Editing a minibinder against a plant Fe2OG dioxygenase domain

The starting design is an 84-residue minibinder that lays one strand and one helix against an Fe2OG dioxygenase domain-containing protein from Mesangiospermae. Every structure here, and every statement about binding, comes from computation rather than experiment.

Target sequence: MVLYHHRFHKNLFLVQALVQDAQTHLKSDNEIPSMCPDVCLVNFYTSTGRLGLHQDRDESPDSLRRGLPVVSISIGDSAGFVYGYTRDEDQLREVVLESGDVLIFGGKSRLVFHGVKTVFQDSAPPQLLQESMLRPGRLSLNFRQF

Starting design: MEFDFDDDDLEELMEDSIKFKIVLRASPNPEHVNSLVDVLIKIVKLILNADEDVDATILDQRIQRDEDGKHIYLIMTVEFRRKS

Backbone model:
């Protein structure tokens, strides 16, 4: 699993380029395959929003078996993100995802358990709210290959 | 026999338009949903290319309810095409 802080940038090839960049930094045991995204799953959270612990399993059996990555881009309010390889909450790790952060999980990490614990109200960059007309909250863009 | 396989031919084919399936999970407030659609189109344009004129066309749109009774799924197929 790879986290890029404040790496959101322009163009469609950004998603593929981020995966390629992650591939250059990963050891051979943690390889993440390339992907060509064809779907974007979007979640919007208000300050009381959360998402329970789950795995991303809606893609085709072939996509899941190959470990084709999910590229998750965070926009707006920051959130407490929890993850691990068990449903046991005591063994989960936590990271704060801020606007512009990019999280990639694929290969061996493709089926990582994860969730959104807390959305930090009014933590979005003010310029983002003006330019995008985004309502207060956290937007999560999750690029995948079905 | 000289057959030239040129990356330029493939590159031009891939740059004309891009189709994406966008699935938004949201509360069933119509004003929130409409506001999010407009923002999503703008954000995806930025991901595609912030400096180019790109037309976005919604090719298909449908709504499904989430089993939790609290959310809907707005499912869209959007074509992003460079202006000629």
């Amino acid at each position: 699993m790879v986290l890029y802080h404040h790496r959101f940038h322009k163009n469609l090839f950004l998603v593929q380029a981020l995966v390629q960049d992650a591939q250059t930094h990963l050891k051979s045991d943690n390889e993440i395959p390339s992907m060509c995204p064809d779907v974007c799953l979007v979640n919007f959270y208000t300050s009381t929003g959360r998402l329970g612990l789950h795995q991303d399993r809606d893609e085709s059996p072939d996509s899941l078996r190959r470990g084709l990555p999910v590229v998750s881009i965070s926009i707006g309010d920051s959130a407490g993100f929890v993850y691990g390889y068990t449903r046991d909450e005591d063994q989960l790790r936590e990271v704060v995802l801020e606007s512009g952060d990019v999280l990639i999980f694929g290969g061996k990490s493709r089926l990582v358990f994860h969730g959104v614990k807390t959305v930090f109200q009014d933590s979005a960059p003010p310029q983002l709210l003006q330019e995008s007309m985004l309502r207060p909250g956290r937007l999560s863009l999750n690029f995948r290959q079905f | 026999m000289e057959f030239d396989f040129d990356d330029d031919d493939l590159e031009e084919l891939m740059e004309d338009s891009i189709k994406f399936k966008i699935v938004l999970r949201a509360s069933p407030n119509p004003e929130h949903v409409n506001s999010l659609v407009d923002v999503l189109i703008k954000i995806v344009k930025l991901i595609l290319n912030a400096d180019e004129d790109v037309d976005a066309t919604i090719l298909d749109q449908r709504i499904q309810r989430d089993e939790d009774g609290k959310h809907i799924y707005l499912i869209m197929t959007v074509e992003f095409r460079r202006k000629s």

The binder's first strand pairs with a target strand, with K21, V23 and R25 making backbone hydrogen bonds along the target's D38, C40 and V42. On that same binder strand, F20 rests on the target's P37, C40 and F143, and L24 on its V42. The binder's second helix runs alongside, from H32 and S35 at the target's R135 to I47, which sits among the target's F8, I73, L141 and F143.

Edits are always to the binder. Each variant is built on and compared with the template, the best design so far, which changes only when a variant outranks it.

The first variant combines K21->F in the strand with L36->V in the helix, and it ranks worse. In the template, K21 pairs with the target's D38 and C40 and leans on its V39, while L36 touches the target's F44. Valine has less reach than leucine and suits helices less well, but the variant cannot be placed reliably, and either edit could be responsible.

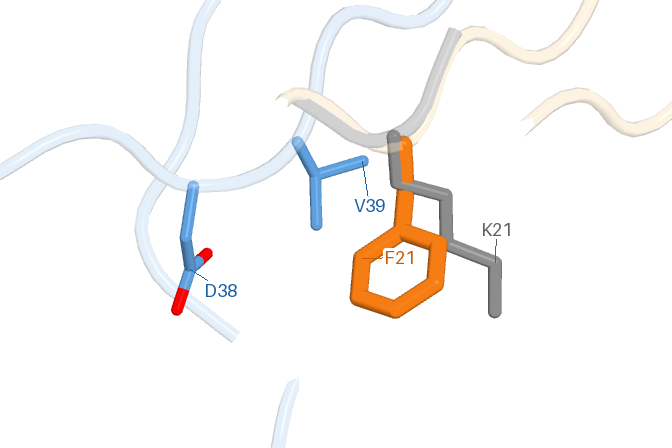
K21->F near the target's D38 and V39, with the old side chain gray, the new one orange and target residues blue, as in all the close-ups. Each close-up shows one of several predicted models, with close polar atoms joined by dashes; the text goes by what most predictions agree on, which may be fewer bonds.

F20->R is predicted to weaken binding greatly. The phenylalanine covers the target's P37, C40 and F143, and with arginine there the model finds no convincing arrangement. The likely reason is that a charged group is poorly accommodated on this nonpolar patch.

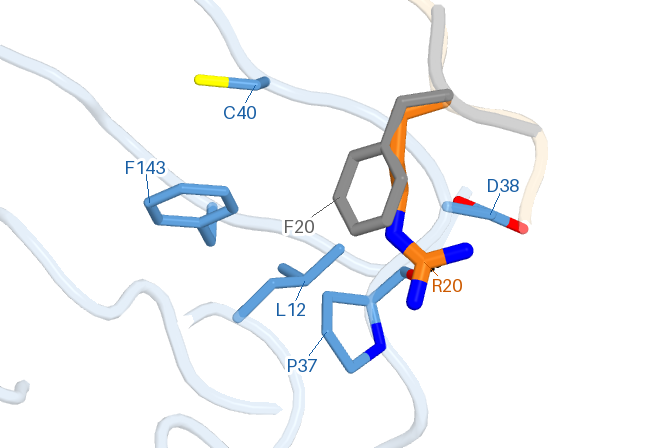
F20->R beside the target's P37, D38, C40 and F143.

With L24->R and N49->M, the modelled interface deteriorates sharply. Strand residue L24 lies on the target's V42, whereas loop residue N49 only grazes the target's N11. A charge against valine is the more obvious suspect, though the complex is too uncertain to show what either edit does.

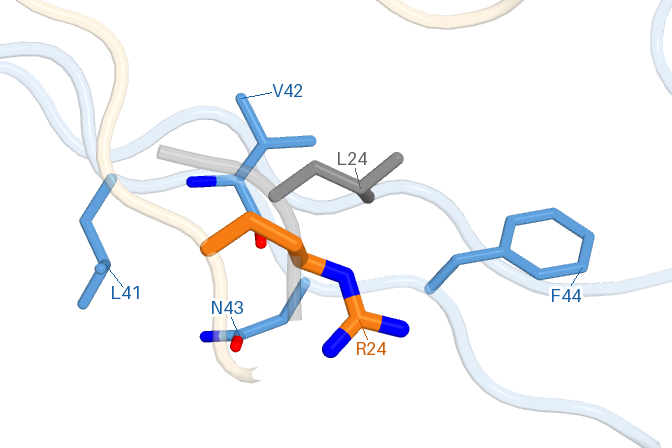
L24->R with the target's L41, V42, N43 and F44.

S35->E ranks worse. This helix serine hydrogen-bonds to the target's R135, so glutamate might be expected to form a salt bridge. No dependable binding geometry emerges, however, and the contacts leave the result unexplained. An opposite charge nearby does not guarantee a gain.

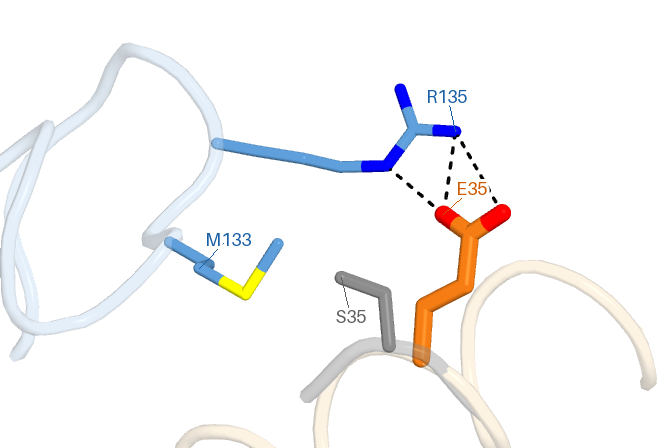
S35->E near the target's M133 and R135.

Together, F20->S and I47->L are predicted to be very harmful, and the binder's position becomes uncertain. Both original residues touch the target's F143, one from the strand and one from the helix. Serine gives up most of the nonpolar surface at position 20, while leucine changes the shape offered at 47. Their effects cannot be separated.

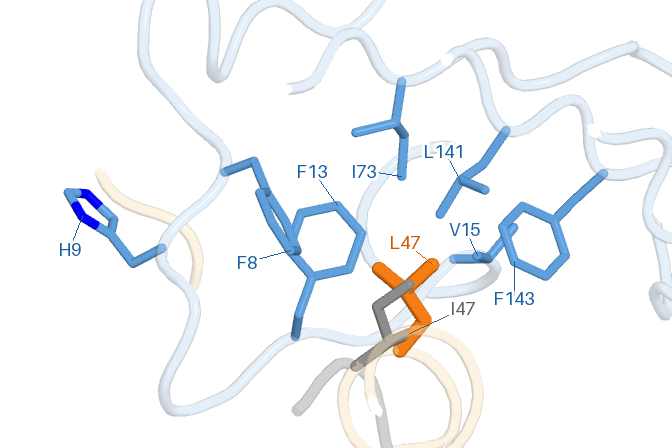
I47->L among the target's F8, I73, L141 and F143.

The strand edits I18->V and F20->I are predicted to be harmless, ranking about level with the template, which stays. Position 18 trades a faint contact with the target's L12 for one with its P37. I20 rests on the target's D38 instead of the patch that F20 covers. Meanwhile, the binder's I43 gains packing against the target's L141, and I47 a backbone hydrogen bond to the target's L14. These may offset the loss, so an aromatic ring at 20 does not seem indispensable.

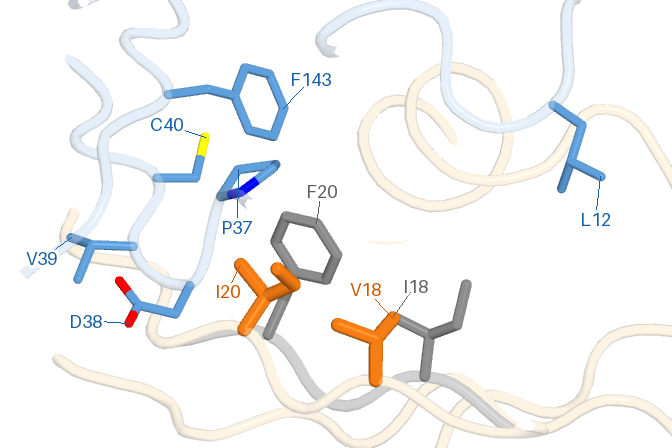
F20->I and I18->V with the target's L12, P37, D38, C40 and F143.

A variant carrying I22->V and L48->P ranks worse and has no well-defined placement. Strand residue I22 only brushes the target's C40 and V42, but helix residue L48 both touches the target's L12 and hydrogen-bonds to its backbone. Proline lacks an amide hydrogen and tends to disrupt helices, which offers a plausible but unproven explanation.

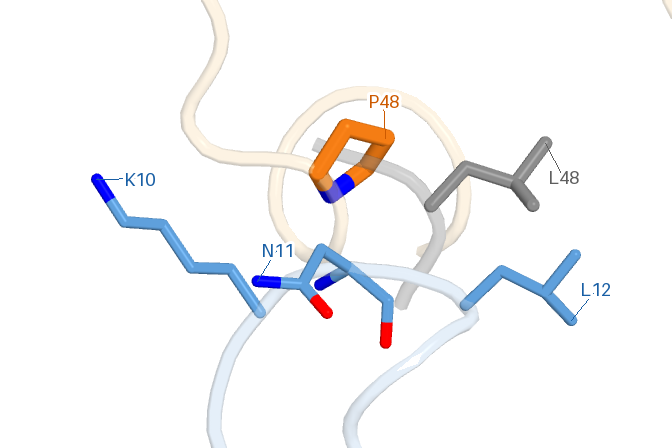
L48->P near the target's K10, N11 and L12, with the variant laid onto the earlier design's pose.

Pairing F20->Y with I22->D is predicted to weaken binding severely. Tyrosine adds a hydroxyl to the ring that covers the target's P37, C40 and F143. Aspartate, a poor strand former, puts a charge where I22 lightly meets the target's C40 and V42. Either could disturb the strand pairing, and the model gives no trustworthy complex to decide between them.

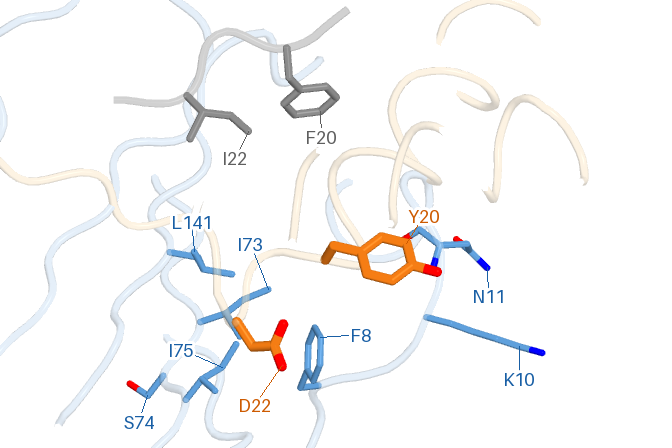
F20->Y and I22->D, laid onto the earlier design's pose, with target residues including F8, I73, I75 and L141.

With S27->P, the modelled interface improves, and this variant becomes the template. The loop serine has no lasting contact with the target, while proline settles against the target's F44. The binder's R25 gains a hydrogen bond to the target's N43 and I43 reaches the target's L141, though V39 loses the target's L134. Proline may help by stiffening the loop just past the paired strand as well as by adding nonpolar surface.

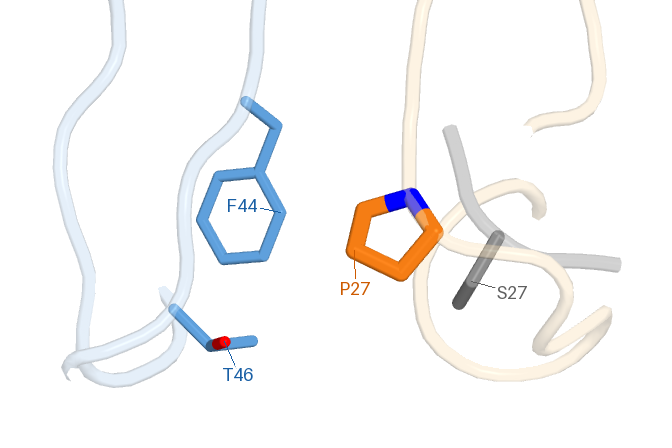
S27->P next to the target's F44 and T46.

S35->K and N49->V together rank better, and both are carried forward. In the current template, S35 rests against the target's R135 and N49 against its L12. Afterwards, K35 puts a positive charge near that arginine, and V49 just skims the target's F13. The binder's L48 gains the target's F143, but the new contacts of R25 and P27 disappear. These changes do not readily explain the gain, and neither edit can be credited alone.

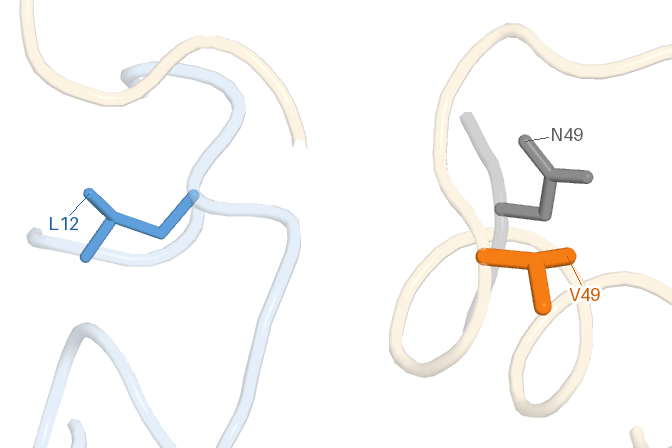
N49->V beside the target's L12.

The combination of F5->I and L24->R ranks far worse. Loop position 5 stays clear of the target either way, and R24 still lies on the target's V42. The binder shifts, however: R25 loses its backbone hydrogen bonds to the target's V42 and F44, and A26 loses its packing on that F44. New contacts from the binder's I43 and I47 to the target's L139 and L141 do not make up for it. Arginine may be unsettling the end of the strand, although an effect of F5->I on the fold cannot be excluded.

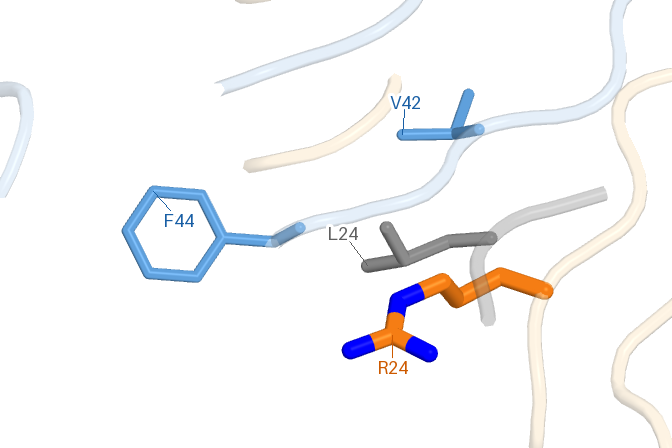
L24->R with the target's V42 and F44.

R25->N is predicted to be harmful. The arginine's backbone pairs with the target's V42 and F44. Asparagine keeps the V42 bond and adds one to the target's N43, but the binder moves, and both position 25 and A26 let go of the target's F44. The new hydrogen bond apparently cannot repay the shortened strand pairing.

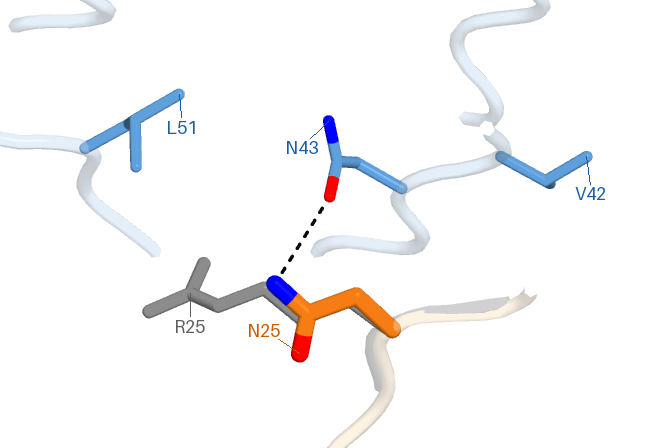
R25->N near the target's V42, N43 and L51.

L40->A, in the helix, is predicted to strengthen binding and joins the template. Leucine touches the target's V42 and L139, and alanine keeps only V42. As the binder repositions, its V44 meets the target's C40 and its R25 the target's N43, while A26, H32 and L36 lose contacts with the target's F44, R135 and L139, respectively. A smaller side chain may let the helix seat more comfortably over the target's strand.

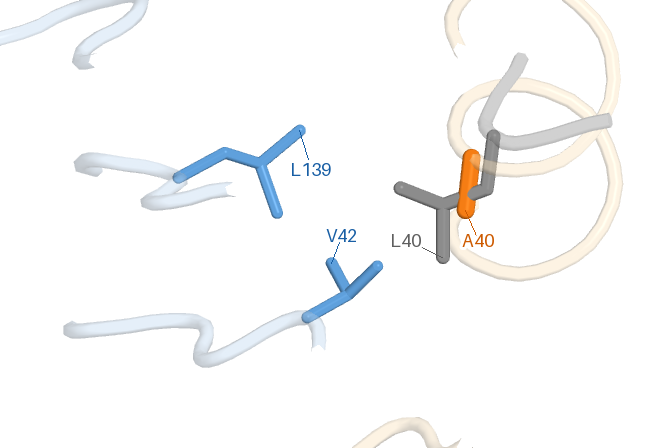
L40->A with the target's V42 and L139.

With V23->Y, the modelled interface deteriorates greatly. Like valine, tyrosine pairs with the target's C40 and V42 and touches its L41. It also reaches the target's V39, and the binder's H32 regains the target's R135. The contacts therefore do not account for the drop, though a bulky ring may fit poorly here.

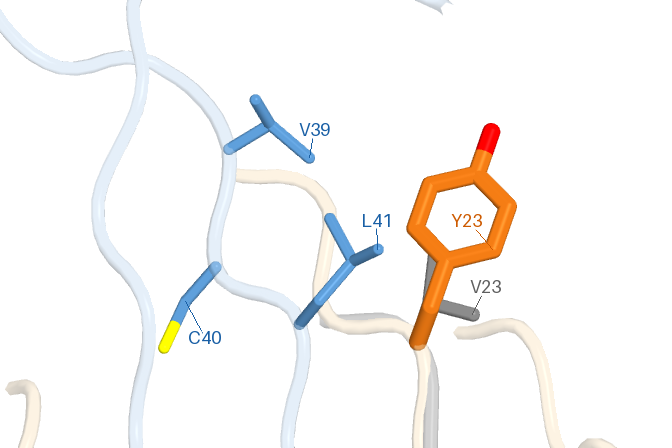
V23->Y against the target's V39, C40 and L41.

L24->N ranks far worse. Leucine's packing on the target's V42 gives way to a complex that the model cannot settle. Because this edit stands alone, it isolates position 24. Together with both arginine variants, it suggests that this site needs a nonpolar side chain.

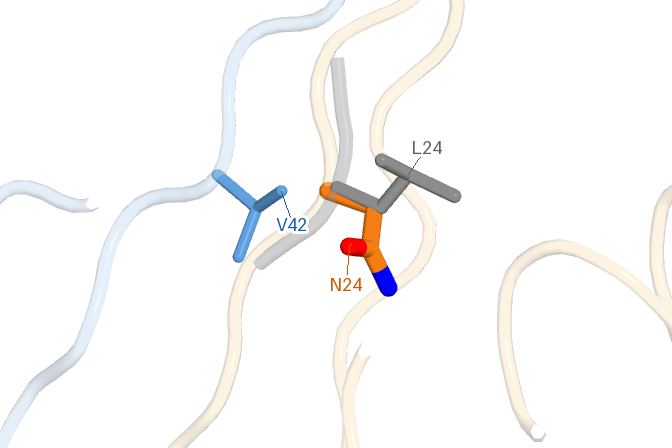
L24->N beside the target's V42.

R82->A, in the binder's third strand, is predicted to weaken binding. Arginine lies against the target's R7 despite their like charges, whereas alanine only grazes the target's F8. The binder's H32 again picks up the target's R135. Perhaps the long side chain's packing is worth more than the repulsion costs.

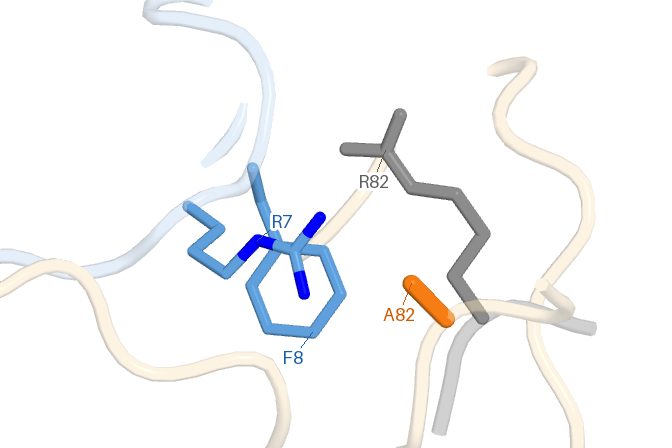
R82->A near the target's R7 and F8.

I18->Y with I47->F ranks better, and both edits are kept. Strand residue I18 touches the target's F8 in the template, but Y18 has no persistent target contact. In the helix, I47 touches the target's L14 and F143, while F47 nestles among its F8, F13, L18, I73 and F143 and hydrogen-bonds to the backbone of its V15. The binder shifts, bringing H32 to the target's R135 and L48 to its P37. Fuller occupation of a hydrophobic pocket is a likely explanation, though no variant tests I47->F alone.

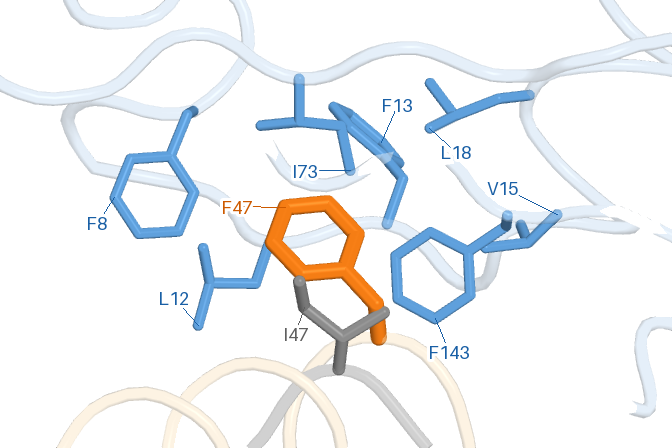
I47->F among the target's F8, F13, V15, L18, I73 and F143.

This last variant is the best overall. It carries I18->Y, S27->P, S35->K, L40->A, I47->F and N49->V, ranks far better than the start and has a confidently predicted interface.

Final design: MEFDFDDDDLEELMEDSYKFKIVLRAPPNPEHVNKLVDVAIKIVKLFLVADEDVDATILDQRIQRDEDGKHIYLIMTVEFRRKS

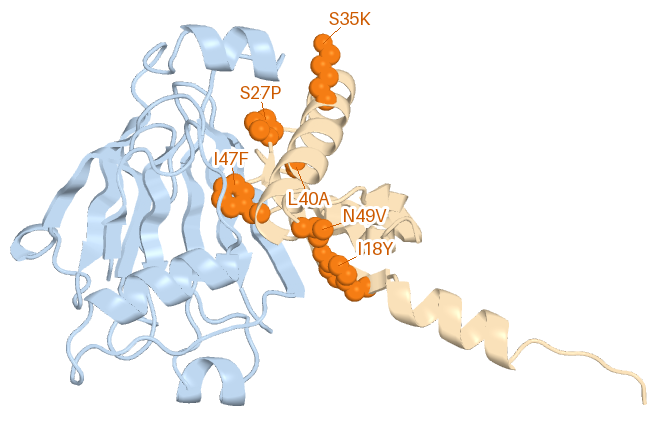
The final complex, with the target pale blue, the binder pale orange and side chains that differ from the start as orange spheres.

For this target, the predictions favor a strand that pairs with the target's D38 to F44 through the backbones of binder positions 21, 23 and 25. Along it, they favor nonpolar residues at 20 and 24, compact valine over tyrosine at 23, and arginine over asparagine at 25, with proline in the following loop at 27.

In the helix, they favor a mostly nonpolar face. The binder's L36 and V39 cover the target's L134, I43 meets its I75 and L141, and V44 and L48 flank its F143. Small alanine is preferred at 40, over the target's V42, and the best design has phenylalanine in the pocket at 47, although that support comes from a paired edit.

The predictions argue against charge at binder position 20, polar residues at 24, and changes that shorten the strand pairing. Aspartate at 22 and proline at 48 are suspect but never tested alone. They also caution against designing by charge alone: glutamate facing the target's R135 and removal of the arginine beside its R7 both rank worse.